Redesigning a two-helix binder for CFAP141, one substitution at a time

What chemical problem does this site pose? The target is cilia- and flagella-associated protein 141 (CFAP141) from placental mammals, possibly a single domain of it. Its binding surface is mostly helical and long, and it mixes two characters. Greasy and aromatic side chains need to be covered, while lysines, arginines and glutamines among them need polar or charged partners. A binder has to satisfy both along the whole length. The one studied here is a minibinder of 85 residues, whose two helices lie against the target.

The target's sequence is: MSAEKMTKLEENLQRAVALKKTVDRWRNFHIHCMWQTTLDQRRNLFAALRMKDTKEQELALSNKQLLVVRQAALHELFEKEYQQYQQELNQMGKAFYEERL

The starting binder's sequence is: SRVARLLRELLRRLSEKEAAKAELASVIAEIARNRARADGDDDRRQRRRDERDGRRAMRKLDRARDDVIRAADRLRDAIDEVIAQ

Predicted structure:
Amino acid sequence: MSAEKMTKLEENLQRAVALKKTVDRWRNFHIHCMWQTTLDQRRNLFAALRMKDTKEQELALSNKQLLVVRQAALHELFEKEYQQYQQELNQMGKAFYEERL
Amino acid sequence: SRVARLLRELLRRLSEKEAAKAELASVIAEIARNRARADGDDDRRQRRRDERDGRRAMRKLDRARDDVIRAADRLRDAIDEVIAQ
């Protein structure tokens, strides 16, 4: 095997290792934040479905306002990190368009 | 290669998940408009349609999220095979 082939193989291995690390981080983060984003989306759906009957819910939210604000802030942080990981995957995908791996 | 194919599959599933997320947001907005327009009138059948549409869009998003996880797992396994060689 020529020195050029060995160098190319090593570069592909390094890209594979980097991609694995990115996929592992992203998958673990996605699982951790998936529950919160799903709960927020279900809450938004139920709020829209119950607009005419939401008066009692609005009055009850006074004691829960801080929790709603904190959950919204955590959701925004998770979405930003999620988008960053997706961008990393897209960049790594462009590096792996070759059929050698 | 298998890694390249599975990476393209993961990226496709990510795109499909974003589309399902946008579809759910659009359905929620339409439900809100239906509630505002129907004020004062009985629309029990529209409410049932809205409930079905909302549940369908949510299930579609849930499936798209699961598809992303499965694609990531398959990709990880393929990468592990390359590294082990």
């Amino acid at each position: 095997m020529s020195a050029e082939k060995m160098t190319k193989l090593e570069e592909n291995l390094q890209r594979a290792v980097a991609l694995k690390k990115t996929v592992d981080r992203w998958r673990n983060f996605h699982i951790h934040c998936m529950w919160q984003t799903t709960l927020d989306q279900r809450r938004n759906l139920f709020a829209a479905l119950r607009m005419k009957d939401t008066k009692e819910q609005e009055l009850a939210l006074s004691n829960k306002q801080l929790l709603v604000v904190r959950q919204a802030a955590l959701h925004e942080l998770f979405e930003k990190e999620y988008q960053q990981y997706q961008q990393e995957l897209n960049q790594m995908g462009k590096a792996f368009y070759e059929e050698r791996l | 290669s298998r890694v390249a194919r599975l990476l393209r599959e993961l990226l496709r599933r990510l795109s499909e998940k974003e589309a399902a997320k946008a579809e759910l947001a659009s359905v929620i907005a339409e439900i809100a408009r239906n509630r505002a327009r129907a004020d004062g009138d009985d629309d029990r059948r529209q409410r049932r349609r809205d409930e079905r549409d909302g549940r369908r869009a949510m299930r579609k998003l849930d499936r798209a999220r699961d598809d992303v996880i499965r694609a990531a797992d398959r990709l990880r396994d393929a990468i592990d095979e390359v590294i082990a060689q």

How far can the answers below be trusted? The structures and the binding effects are all computed; they are plausible, but nobody has measured them.

Characterise the effect of L24V on binding to the target. Predicted binding is essentially unaltered, so the starting design remains the running best. Binder residue L24 sits in the first helix and rests against target Q41. V24 is shorter and only grazes that glutamine. The small loss of greasy surface probably matters little beside a polar partner.

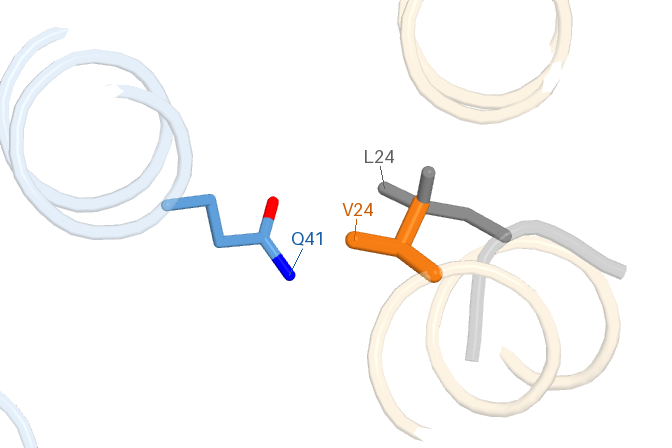
Close-up of L24V with target residue Q41; the old side chain is gray, the new one orange and the target blue. Throughout, dashed lines are the polar contacts of just the one model drawn; the text counts only contacts that most of the models share.

Does D62N make the binder–target association less stable? No, the modelled stability is about the same, and the running best stays as it was. D62, in the binder's second helix, forms a salt bridge with target R42. N62 has no charge, so that bridge is gone, leaving a light touch on target T38. The model seems to count this one ion pair for little, perhaps because it lies among other contacts.

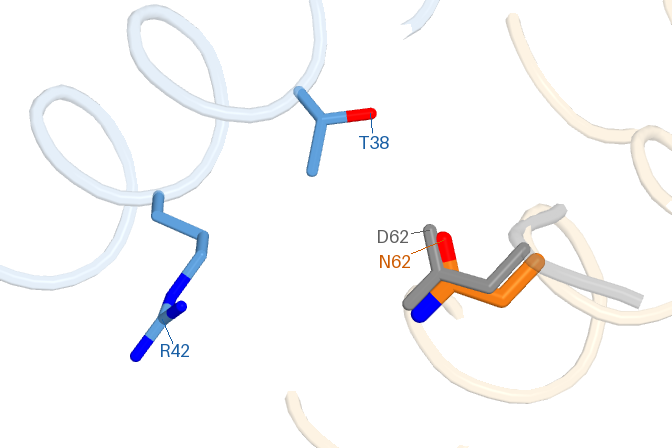
Close-up of D62N with target residues T38 and R42.

Does S1Q reduce the binder's affinity for the target? No, the computed affinity seems steady, and the substitution is not carried forward. S1 is in the loop that begins the binder and leans on target L101, near the end of the target chain. Q1 gives up that contact for a faint one with target R100. One weak contact at the edge has been exchanged for another, which may be why little changes.

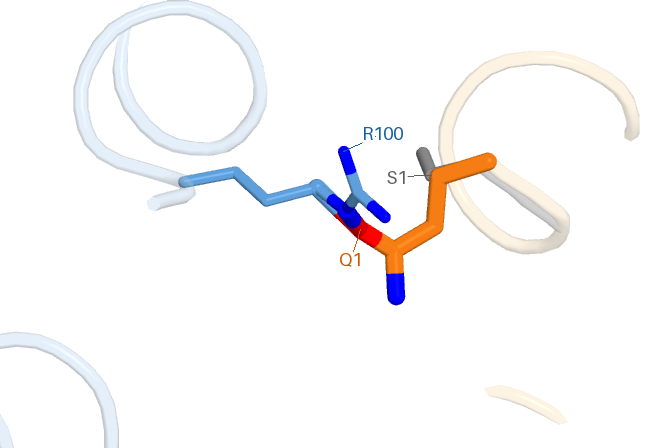
Close-up of S1Q with target residue R100, the old binder laid onto the new pose.

Give me a call on G54F: keep, cut, or indifferent? Cut; binding is predicted to worsen, and the running best keeps its glycine. G54 lies in the second helix, with only a slight brush against target L45. With F54 the model no longer settles on a reliable placement for the binder, so there are no new contacts to read. A likely reason is size: a large ring replaces a residue with no side chain in a spot close to the target.

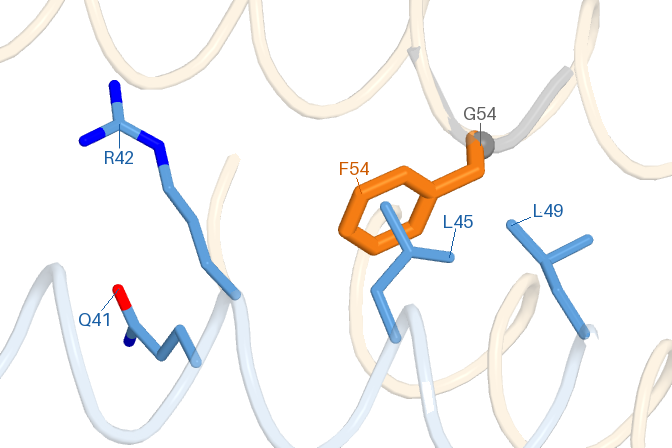
Close-up of G54F with target residues Q41, R42, L45 and L49, the variant laid onto the earlier design's pose.

How would I28F and A32P together change the interaction with the target? They would be expected to weaken it, and neither is kept. Both positions are in the first helix. I28 nestles against target N44 and L45, and F28 keeps only L45. A32 lightly meets target A48 and M51, and P32 meets nothing steadily. Nearby, binder R35 also lets go of target M51. Proline generally disrupts a helix, which could contribute, but the two changes came together and cannot be separated.

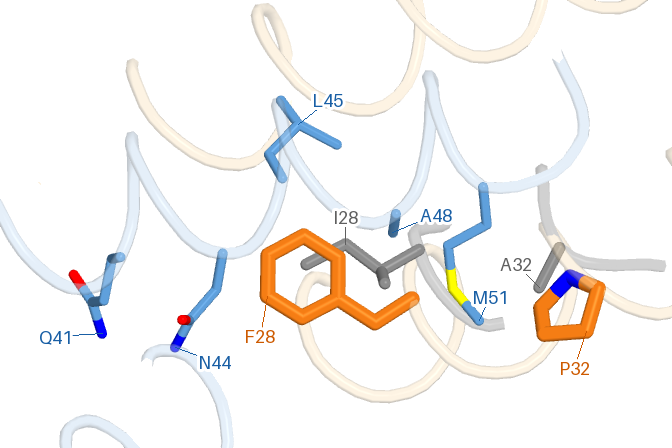
Close-up of I28F and A32P with target residues Q41, N44, L45, A48 and M51.

Is binding to the target worse or better with K21V and R37K together? Worse, according to the prediction, so the running best is unchanged. K21 is in the first helix and pairs with target E79 in a salt bridge. V21 cannot carry that charge and merely skims target Q41. R37 has no steady contact with the target, and neither does K37. Losing the charge pair looks like an explanation, yet L24V lost the same bridge at no predicted cost, so the contacts leave this result partly unexplained.

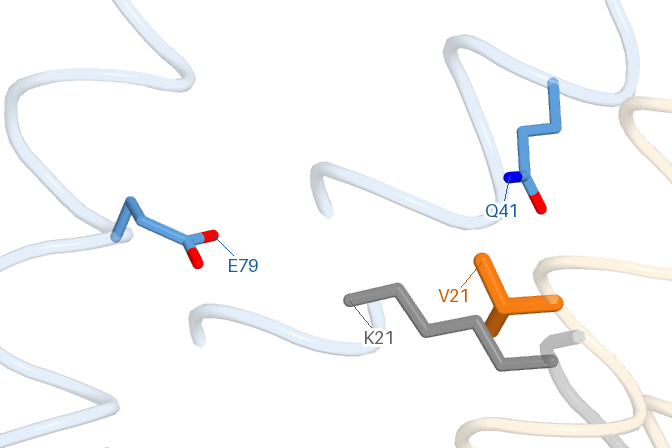
Close-up of K21V with target residues Q41 and E79.

Characterise the effect of L7K combined with E18M on binding to the target. Binding is predicted to suffer, and the pair is dropped. L7, in the first helix, covers target G93 and F96, while E18 sits lightly beside target Y82 and Q86. With K7 and M18 in place, the model gives no dependable arrangement of the two proteins. A charged lysine is a poor match for the greasy surface of F96, which may be part of the trouble, though E18M could share the blame.

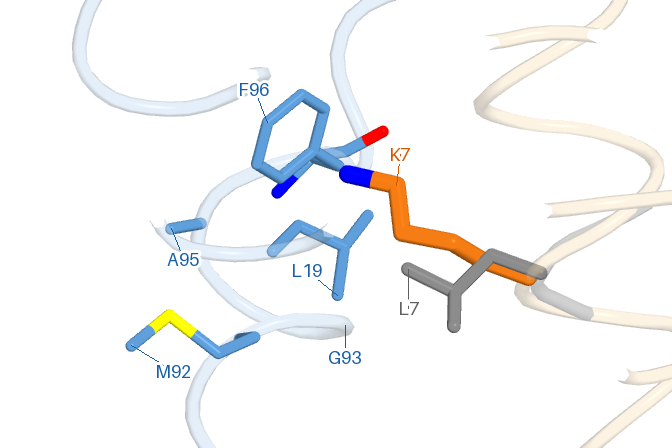
Close-up of L7K with target residues L19, M92, G93, A95 and F96, the variant laid onto the earlier design's pose.

Does L75F make the binder–target association less stable? Yes, the association is modelled as less stable, and L75 stays. This second-helix leucine lies against target V23. F75 is just as greasy but bulkier, and the binder no longer has a trustworthy predicted position. The extra size may be more than this spot can take.

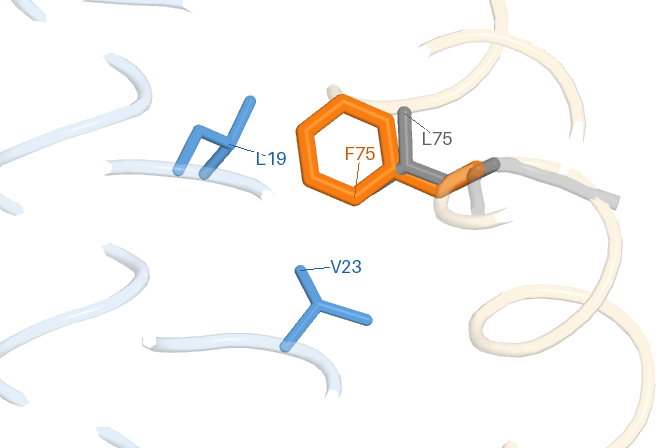
Close-up of L75F with target residues L19 and V23, the variant laid onto the earlier design's pose.

Does L7R together with G40D reduce the binder's affinity for the target? Yes, the predicted affinity seems to decrease, and the running best stands. L7 again starts out against target G93 and F96; G40 is in a binder loop with no lasting contact. With R7 and D40 the placement becomes unreliable. As with lysine, a positive charge suits this greasy patch badly, but here too a second change came along with it.

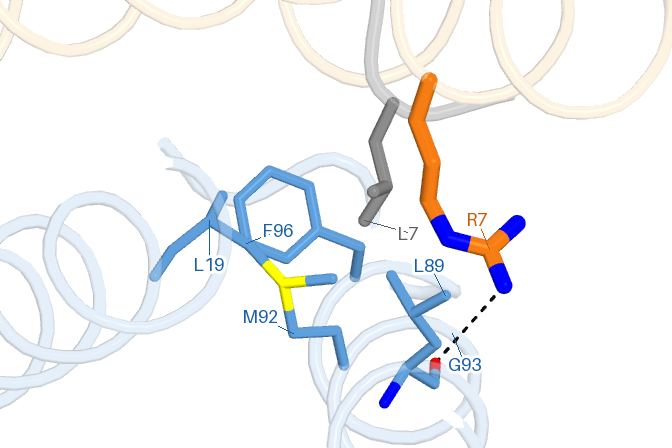
Close-up of L7R with target residues L19, L89, M92, G93 and F96.

Give me a call on V3L with R8L: keep, cut, or indifferent? Cut; binding is predicted to worsen. Both residues are near the start of the first helix. V3 covers target F96 and L101, and R8 slightly touches target Y97. With L3 and L8, the model finds no placement it can stand behind. The contacts do not say why, nor which of the two is responsible.

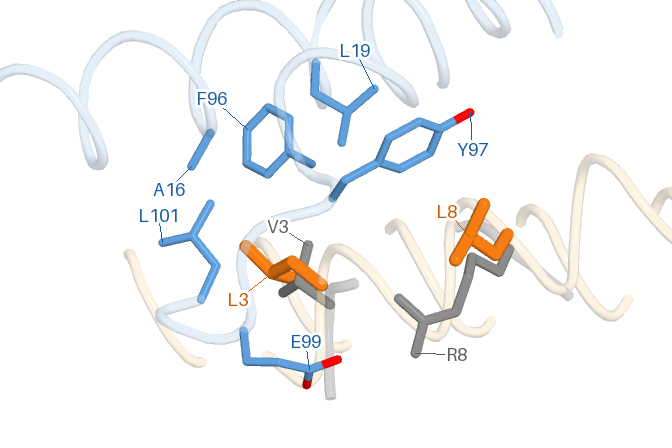
Close-up of V3L and R8L with target residues A16, L19, F96, Y97, E99 and L101, the variant laid onto the earlier design's pose.

How would A72F change the interaction with the target? It would be expected to strengthen it, and F72 is carried forward in a new running best. A72, in the second helix, makes only slight contact with target V23 and W26. F72 reaches V23, W26, R27 and H30. A large aromatic side chain covers far more of this mixed greasy and aromatic patch than alanine's single methyl, which probably outweighs several contacts lost elsewhere, including the salt bridge from binder K21 to target E79.

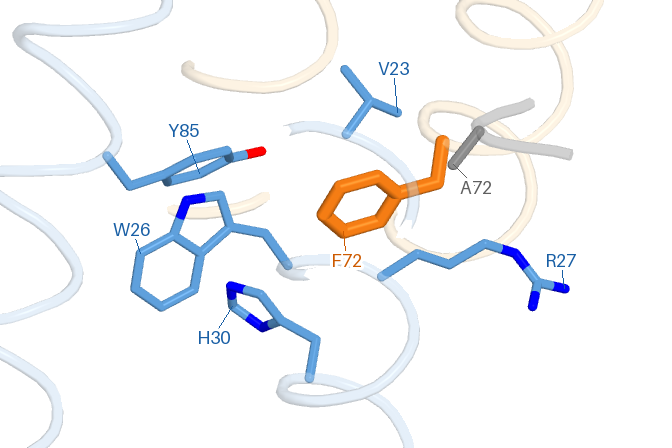
Close-up of A72F with target residues V23, W26, R27, H30 and Y85.

Is binding to the target worse or better with I83F? Much worse, by prediction, so the running best, now with F72, keeps I83. This residue is towards the end of the second helix, packed among target L13, A16, V17 and K20. F83 holds on to A16 and V17 but loses the other two. The bigger ring seems to fit less well here than the compact isoleucine.

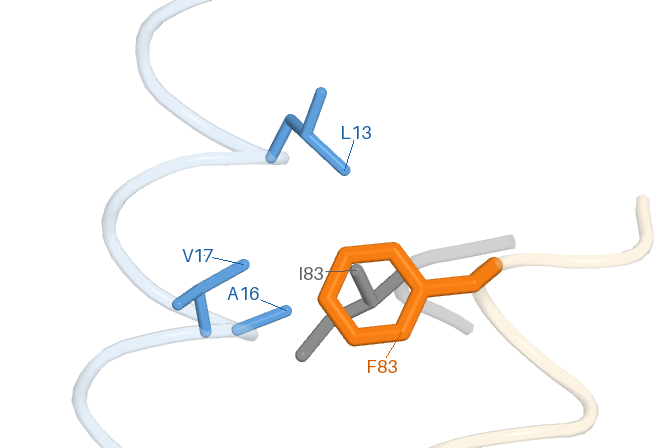
Close-up of I83F with target residues L13, A16 and V17, the old binder laid onto the new pose.

Characterise the effect of A25S combined with R76Q on binding to the target. Predicted binding improves, and both substitutions join the running best. A25, in the first helix, has no steady contact; S25 hydrogen-bonds to target Q41. R76, in the second helix, sits near target R27, where like charges repel. Q76 hydrogen-bonds to target D24 and R27 and lies against V23. Removing the repulsion is a plausible source of the gain, but the two changes were not tested apart.

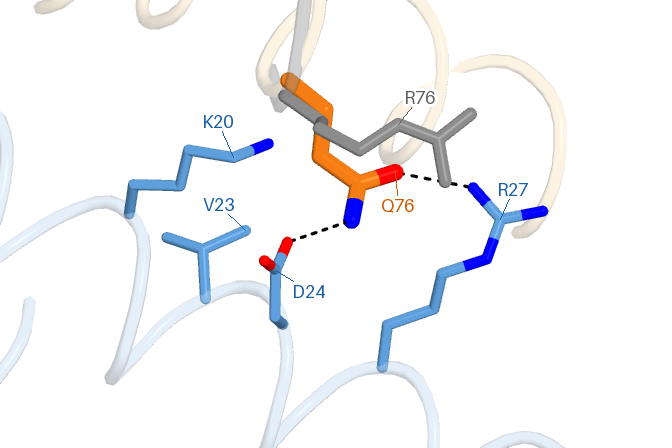
Close-up of R76Q with target residues K20, V23, D24 and R27.

Does L7Y make the binder–target association less stable? No, the modelled stability is about the same, and L7 remains. In the running best L7 now rests on target L89. Y7 keeps that contact and adds a hydrogen bond to the backbone of target Q86. Tyrosine is still largely greasy, which may be why it is tolerated, though the added bond brings no predicted gain.

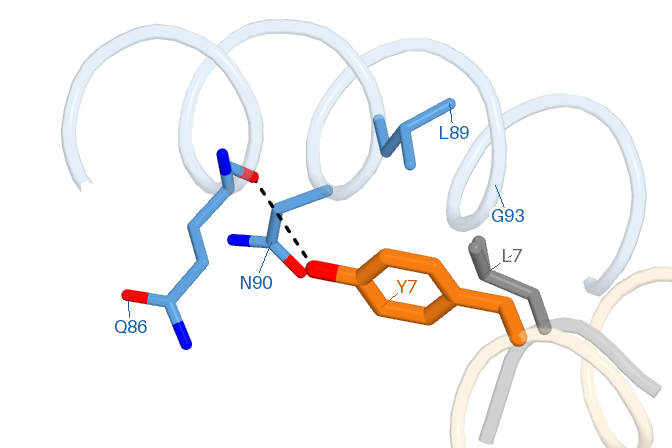
Close-up of L7Y with target residues Q86, L89, N90 and G93.

Does F72L reduce the binder's affinity for the target? Yes, the computed affinity seems to decrease, and F72 is retained. F72 covers target V23, W26, R27 and H30, whereas L72 reaches only W26 and R27. Binder K17 picks up H30, without making good the loss. The smaller, non-aromatic side chain probably leaves too much of the patch uncovered.

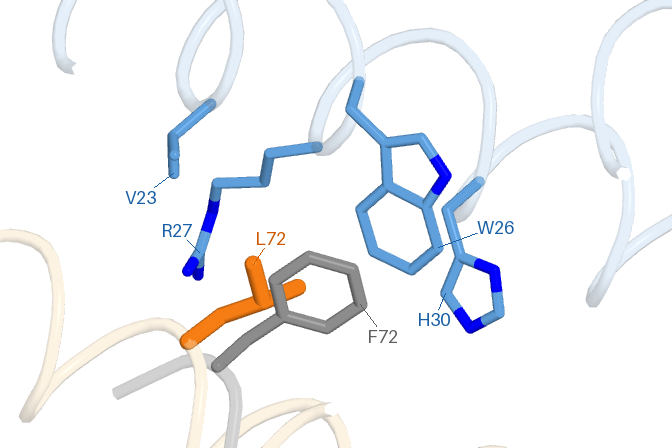
Close-up of F72L with target residues V23, W26, R27 and H30.

Give me a call on K17H: keep, cut, or indifferent? Keep; binding is predicted to improve, and H17 enters the running best. In the first helix, K17 rests against target M34, and H17 does the same. Elsewhere, binder M58 gains target T38 and L61 gains target Q41. An aromatic ring may suit methionine better than a charged chain does, but the contact itself barely changes, so the explanation is tentative.

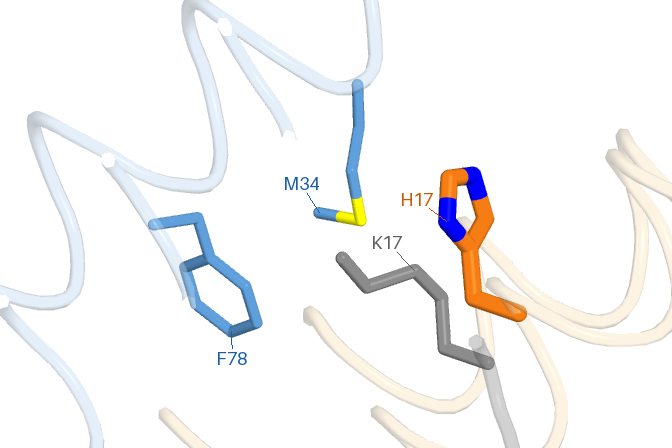
Close-up of K17H with target residues M34 and F78.

Which design is the overall best? It is the last running best, which carries K17H, A25S, A72F and R76Q and is predicted to bind far better than the start.

The final binder's sequence is: SRVARLLRELLRRLSEHEAAKAELSSVIAEIARNRARADGDDDRRQRRRDERDGRRAMRKLDRARDDVIRAFDRLQDAIDEVIAQ

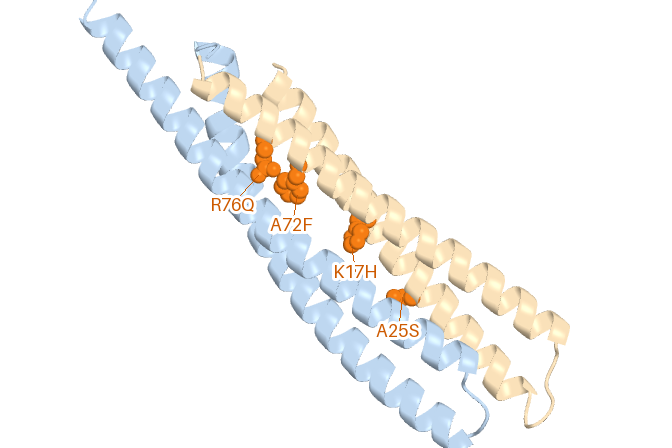
The whole final complex, with the target pale blue, the binder pale orange, and the side chains that differ from the start shown as orange spheres.

What, then, does this target want from a binder? The predictions favor a large aromatic at position 72, over target V23, W26, R27 and H30; phenylalanine outdoes both alanine and leucine there. Size does not help everywhere. Next to V23 and around A16 and V17, they favor keeping L75 and I83 over phenylalanine, and G54 is also best left small. Position 7 accepts leucine or tyrosine, while lysine and arginine each appeared in a losing pair, so a positive charge there looks unwise but is not proven so.

Near target R27, the predictions favor a neutral hydrogen-bonding side chain such as Q76 over another arginine, with D73 supplying a salt bridge to the same residue. S25 may help by bonding to target Q41, though it was only tested alongside Q76. Histidine is favored over lysine at position 17, beside M34. Positions 1, 24 and 62 tolerate the modest changes tried, even when a contact or a salt bridge is lost. Proline within the first helix is best avoided as a precaution, since it was tried only with another change.